The target is the putative sigma 54 modulation protein/ribosomal protein S30EA from Alphaproteobacteria.

Target sequence: MELKLEGRQMDIGNELRDRITTRLQTLDQRFGPITHARVSIERKSHNNEQRAEVKTVINVPGNTISSTKEAATVIPAVNEALDTLTMELQTWAEKNKKSHTRP

Starting minibinder sequence: SKYAKEIRILQIIIDILTNIRDGLFRLIMRVRKKARKTGDYKKGRRIERKIKAIVDVINDILFKLIMRLKKLEALDAQ

The two are predicted to dock like this:
């Protein structure tokens, strides 16, 4: 899996990088192969409020799955985006029956 | 190996917690579907927030266990 992780208006610390990498590696093991993953994290100000926006895009065979989530702070926004990806991958896998193929 | 038992135990716990979290995700999707059918989005969002609080705890535990597992696997490979 090729992972590109970018921060806009912020630096990505080691723990945050490890959290994202770990989650994506687990998804790759369960639902893979994931060929490419891109995660973009942006801190921004909206109506005098600090916000964090997380965009994710992953490629699996025959599909591209993306998520955009916002929250007041970075960790909740990351969790929302990665949880959404996980739920979408579960739905995709159930339709294709990759994880539960039976004769 | 010196670390094989702890590695196996961590793999089992991680698998159990992952399966529990994935079940909670399916529950969230069911709550969303019911909210769409009934039109009661306020109740649906309230229930979803409670489930997500549990998911957040599980995600944090999983991260710590997986990082521990990676450390043990690196030590075992030396």
């Amino acid at each position: 899996m090729e992972l590109k992780l970018e921060g806009r208006q912020m630096d990505i610390g080691n723990e945050l990088r490890d959290r994202i990498t770990t989650r994506l590696q687990t998804l790759d093991q369960r639902f893979g192969p994931i060929t490419h993953a891109r995660v973009s994290i942006e801190r921004k100000s909206h109506n005098n409020e600090q916000r964090a926006e997380v965009k994710t895009v992953i490629n699996v065979p025959g599909n591209t799955i993306s998520s955009t989530k916002e929250a007041a702070t970075v960790i909740p926004a990351v969790n929302e985006a990665l949880d959404t990806l996980t739920m979408e991958l579960q739905t995709w896998a159930e339709k294709n029956k990759k994880s539960h193929t039976r004769p | 190996s010196k670390y094989a038992k702890e590695i196996r135990i961590l793999q089992i716990i991680i698998d159990i917690l992952t399966n529990i979290r994935d079940g909670l995700f399916r529950l969230i999707m069911r709550v969303r579907k019911k909210a769409r059918k009934t039109g009661d989005y306020k109740k649906g969002r309230r229930i979803e927030r409670k489930i997500k609080a549990i998911v957040d705890v599980i995600n944090d535990i999983l991260f710590k266990l997986i990082m521990r597992l990676k450390k043990l696997e690196a030590l075992d490979a030396q």

None of these binders has been made or assayed; all structures and binding effects are computed predictions.

## Candidate 1: D22P and K52E

On the binder's first helix, D22 forms a salt bridge with target R30 and lies against target Q90, to which it also hydrogen-bonds. On the second helix, K52 pairs with target E80. They become proline and glutamate, respectively.

Computed binding goes down sharply, so the starting design remains the incumbent. P22 keeps only a backbone hydrogen bond to Q90, and E52 has no lasting partner, although binder N19 gains a hydrogen bond to R30. Either replacement could be responsible: both remove a salt bridge, proline tends to disrupt helices, and E80 may repel the new glutamate.

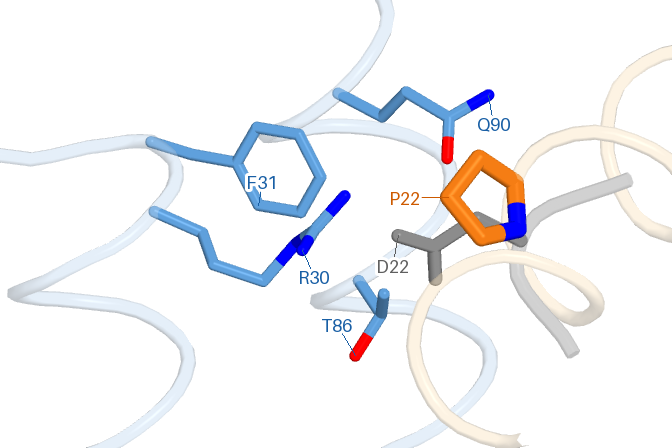
D22P near target R30, F31 and Q90, with the old side chain in gray, the new one in orange and target residues in blue. The close-ups each come from a single predicted structure, whose polar contacts are dashed; some don't hold up in repeat predictions, and the text doesn't count them.

## Candidate 2: N59Q

Binder N59, on the second helix, hydrogen-bonds to target D83. Glutamine carries the same amide on a longer side chain.

The candidate scores below the incumbent and is dropped. Q59 still bonds to D83 and also rests against target R23, so the contacts do not explain the decline. The more flexible side chain may cost more to hold in place.

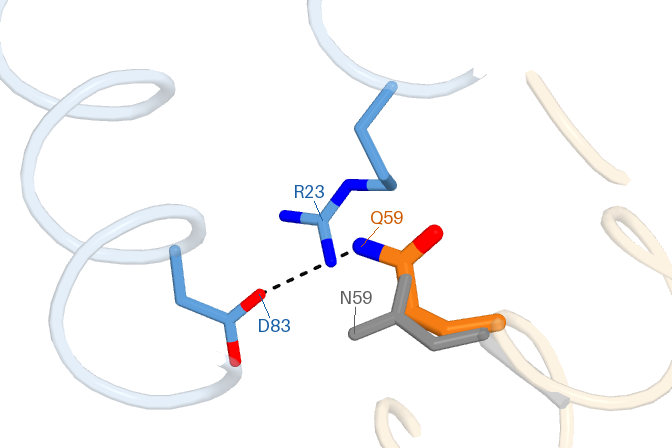
N59Q beside target R23 and D83.

## Candidate 3: R32Q and D56S

Two charged binder residues become neutral. R32, on the first helix, only grazes target M87, while D56, on the second, sits near the like charge of target D83.

The modelled interaction gets weaker, and the incumbent stays. Neither new residue holds a contact with the target, and binder T18 loses its packing against target R30. Any relief from charge repulsion appears to be outweighed, though the cost cannot be assigned to either replacement.

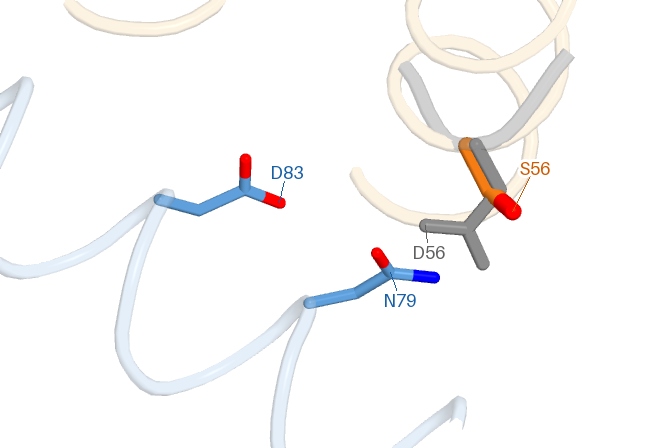
D56S near target N79 and D83.

## Candidate 4: R26Y and F63Y

Tyrosine enters both binder helices. On the first it replaces R26, which forms a salt bridge with target E94. On the second it replaces F63, whose ring lies across target E15, D18, R19 and T22.

Computed binding goes up, and both replacements pass into the new incumbent. Y26 trades the salt bridge for packing against target Q90, while Y63 keeps the old ring's partners except T22. Elsewhere, binder N19 and N59 gain hydrogen bonds to target R30 and R23, respectively. Binder R21 is no longer close to the like charge of R30, and binder D22 stops packing against Q90. The gain may come from better surroundings for these target arginines, but neither tyrosine can be credited alone.

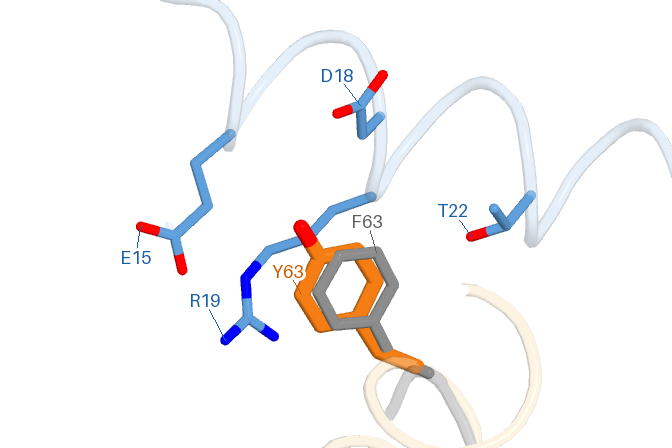
F63Y against target E15, D18, R19 and T22.

## Candidate 5: D22T and Y63H

Threonine replaces binder D22, which pairs with target R30 and has a backbone hydrogen bond to target Q90. Histidine replaces binder Y63, which covers target E15, D18 and R19.

This candidate is expected to be a much weaker binder and is set aside. The threonine offers R30 a hydrogen bond in place of the salt bridge, H63 reaches only R19, and binder N59 loses its bond to target R23. Both the missing negative charge and the smaller, more polar ring are plausible causes.

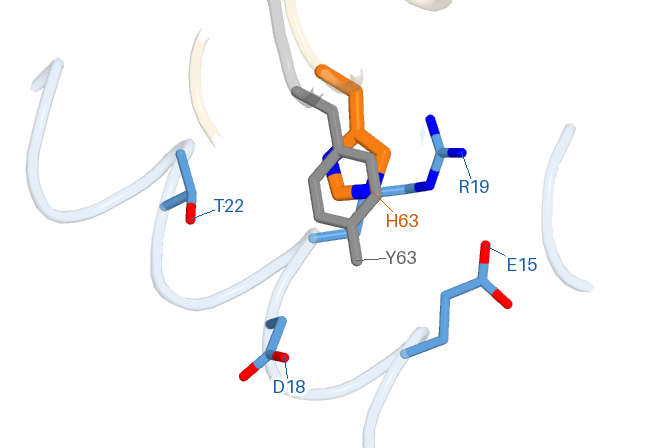
Y63H with target E15, D18, R19 and T22.

## Candidate 6: F25L

Binder F25, on the first helix, rests on target D83, T86, M87 and Q90. Leucine keeps the position hydrophobic with less bulk.

The modelled interaction gets stronger, making this the incumbent. L25 retains D83, T86 and M87, but neither it nor binder Y26 now packs against Q90. As the only replacement, leucine accounts for the gain, even though contact is lost. It may fit this stretch of target helix more comfortably than a rigid ring does.

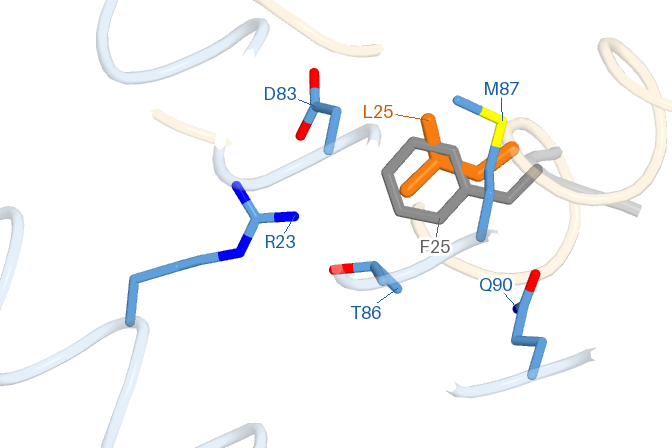
F25L among target D83, T86, M87 and Q90.

## Candidate 7: D22E and Y63F

Binder D22, with its salt bridge to target R30 and backbone hydrogen bond to target Q90, lengthens to glutamate. Binder Y63, lying over target E15, D18 and R19, returns to phenylalanine.

The candidate scores above the incumbent and takes its place. E22 preserves the aspartate's interactions and also meets target F31, while binder D15 gains a salt bridge to R30. F63 touches the same residues as the tyrosine did. The contacts suggest that glutamate's extra reach helps, although this pair does not isolate it.

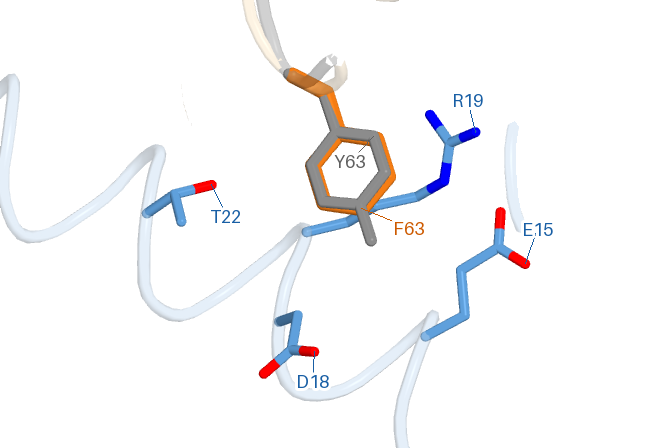
Y63F beside target E15, D18, R19 and T22.

## Candidate 8: I66M

On the binder's second helix, I66 leans against target T22. It becomes methionine, which is also hydrophobic but unbranched.

Computed binding is essentially unchanged, and I66 stays. M66 still meets T22, while binder K70 loses its hydrogen bond to target Q25. Either nonpolar side chain seems able to cover the threonine.

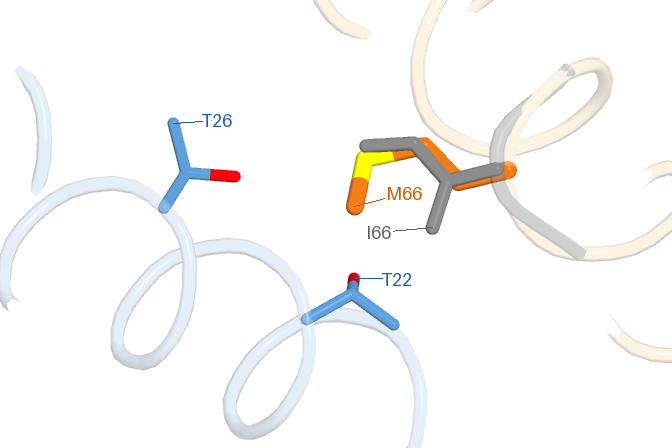
I66M near target T22 and T26.

## Candidate 9: Y26R

Binder Y26 now only brushes target Q90 and E94. This replacement restores the starting arginine.

The candidate scores about level with the incumbent, which keeps Y26. R26 settles against Q90 without recovering its salt bridge to E94. In this background, tyrosine has no evident advantage, a reason for caution in crediting it with the gain in candidate 4.

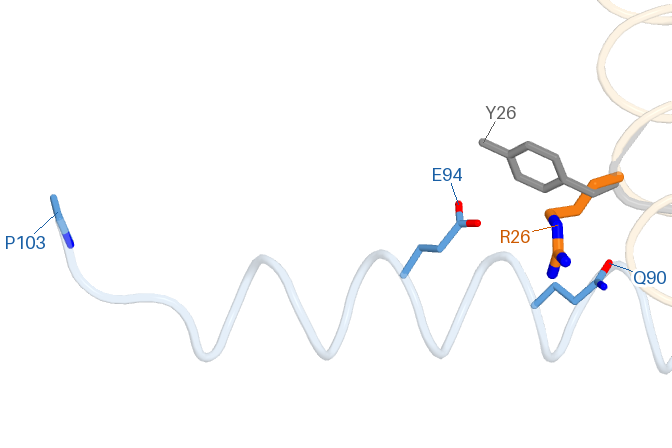
Y26R with target Q90 and E94.

## Candidate 10: M29R

Arginine replaces binder M29, a first-helix residue in contact with target M87 and Q90.

The modelled interaction holds steady, and M29 is retained. R29 keeps that packing, extends it to target T91, hydrogen-bonds to Q90 and T91, and forms a salt bridge with target E94. These additions may only repay the cost of stripping water from a charged group and fixing a long side chain in place.

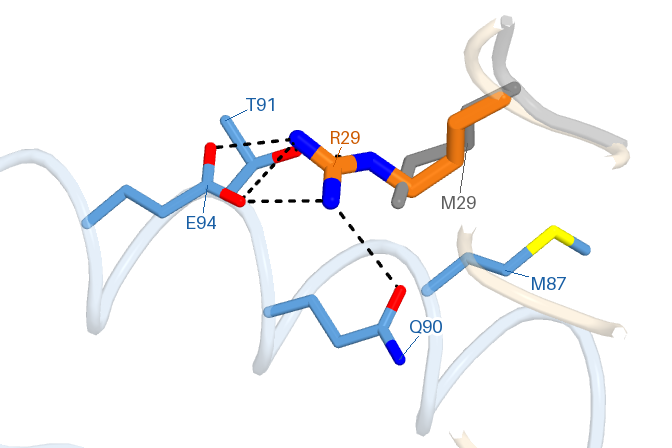
M29R among target M87, Q90, T91 and E94.

## Candidate 11: E22D and A74K

Binder E22, which engages target R30, F31 and Q90, shortens to aspartate. Binder A74, late in the second helix and without a stable target contact, becomes lysine.

Computed binding goes down, so neither replacement is kept. D22 holds R30 and Q90 but falls short of F31, and the bridge from binder D15 to R30 disappears. Binder Y26 picks up contact with target E94, while K74 finds no partner. This mirrors candidate 7 and supports a preference for the longer acid, though an effect of the lysine cannot be excluded.

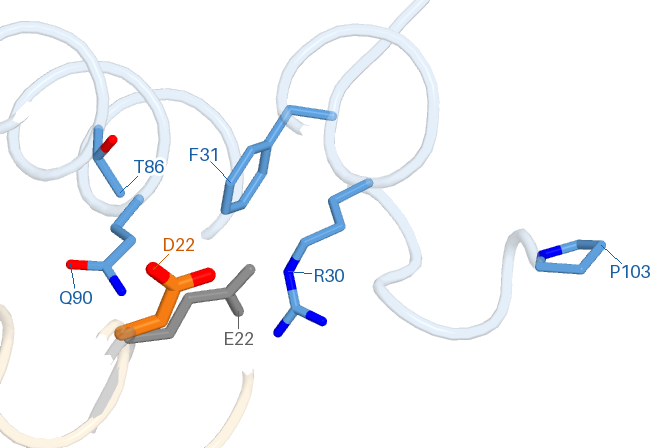
E22D near target R30, F31 and Q90.

## Candidate 12: Y26V and D60N

Valine replaces binder Y26, at the fringe of target Q90 and E94. Asparagine replaces binder D60, which forms a salt bridge from the second helix to target R19.

The candidate is expected to bind about as well as the incumbent, which stays. V26 just skims Q90, and N60 hydrogen-bonds to R19. A neutral polar partner appears adequate for this arginine, unless the two replacements have offsetting effects.

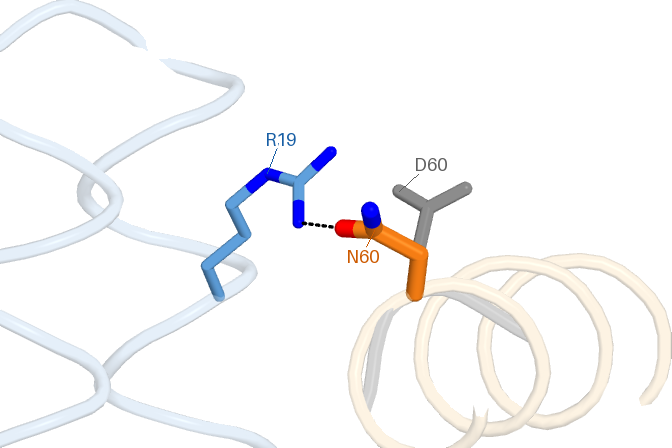
D60N beside target R19.

## Candidate 13: L25V and F63R

Binder L25, seated on target D83, T86 and M87, shrinks to valine. Binder F63, spread over target E15, D18 and R19, becomes arginine.

The candidate scores far below the incumbent and is discarded. Its placement on the target is too uncertain for new contacts to be read. Valine is shorter and less suited to helices than leucine, and arginine puts a flexible, charged side chain where a nonpolar ring was, so packing may suffer on either helix or both.

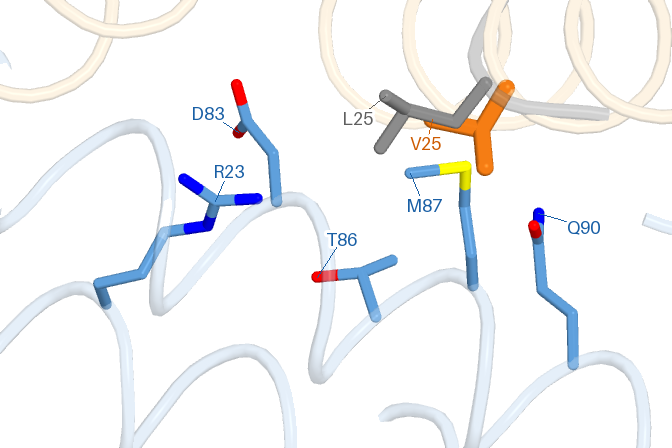
L25V, with the candidate overlaid on the incumbent's pose, near target D83, T86 and M87.

## Candidate 14: Y26I and F63M

Two binder rings are replaced. Y26, in glancing contact with target Q90 and E94, becomes isoleucine, and F63, on target E15, D18 and R19, becomes methionine.

The modelled interaction gets much weaker, leaving the incumbent in place. I26 rests on Q90, and M63 retains only R19. Binder N59 gains contact with target N79, but binder D15 and T18 lose target R30, and binder E22 loses target F31. Because position 26 has tolerated other residues, loss of the ring at 63 is the likelier cause, though it is not tested alone.

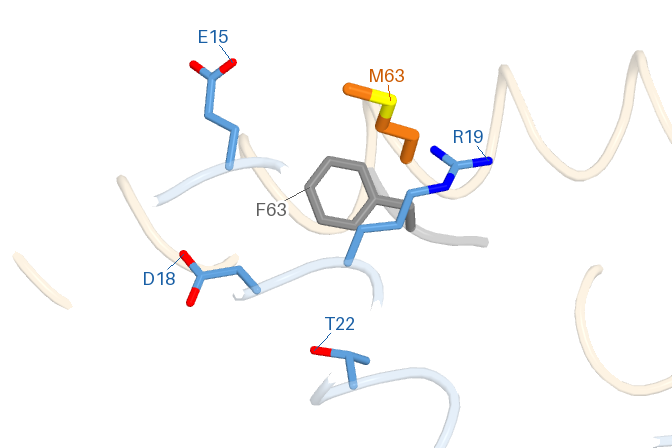
F63M with target E15, D18, R19 and T22.

## Candidate 15: R21M and E22R

Binder R21, on the first helix, lies against target R23 despite their shared charge, and becomes methionine. Its neighbor E22, the partner of target R30, F31 and Q90, becomes arginine.

Computed binding goes down steeply, and the incumbent stands. M21 has no persistent contact, and R22 puts a positive charge beside R30 where the salt bridge was. Binder M29 also loses Q90, and binder N59 loses its bond to R23. The charge reversal probably does most of the harm, but the lost R21 packing may contribute.

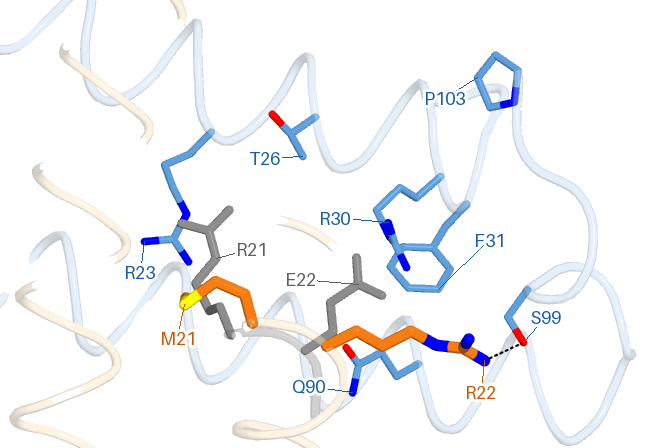
E22R and R21M near target R23, R30, F31 and Q90.

## Candidate 16: T18S

On the binder's first helix, T18 sits against target R30. Serine keeps its hydroxyl and drops its methyl group.

Computed binding stays about the same, and T18 is retained. S18 still touches R30, while binder E22 adds packing against R30 and binder Y26 against target Q90. The methyl group appears dispensable.

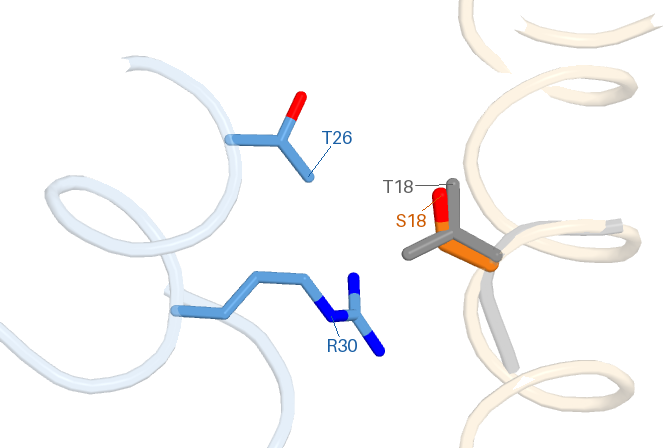
T18S beside target T26 and R30.

## The final design

The best design overall is candidate 7, which is expected to be a much stronger binder than the start. It carries D22E, F25L and R26Y, with position 63 back at its original phenylalanine, and its interface is predicted with confidence.

Final sequence: SKYAKEIRILQIIIDILTNIREGLLYLIMRVRKKARKTGDYKKGRRIERKIKAIVDVINDILFKLIMRLKKLEALDAQ

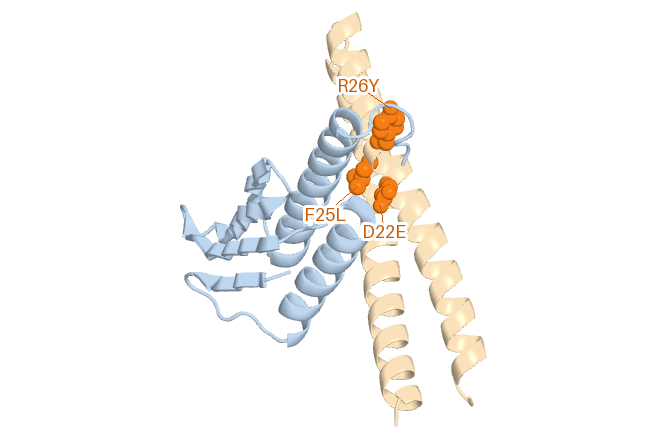
The final complex, with the target in pale blue, the binder in pale orange and side chains that differ from the start as orange spheres.

## What the predictions favor

On the binder's first helix, the predictions favor an acid at position 22 facing target R30, preferably glutamate, which also reaches target F31. Binder D15, T18 and N19 surround the same arginine. At binder position 25, leucine is preferred to phenylalanine against target D83, T86 and M87, the only gain traced to a single replacement.

On the second helix, they favor phenylalanine or tyrosine at position 63, spanning target E15, D18 and R19. Asparagine does better than glutamine at position 59, where it bonds to target R23 and D83. Binder K52 keeps its pairing with target E80, though its separate value is untested.

Binder positions 18, 26, 29, 60 and 66 each accept at least one alternative with little change in computed binding, even when contacts are added. The replacements to avoid are proline, threonine or arginine at 22; histidine, methionine or arginine at 63; and possibly valine at 25 and the pair R32Q and D56S. All of these come from double replacements, but every large predicted loss involves removing either the acid at 22 or the six-membered ring at 63.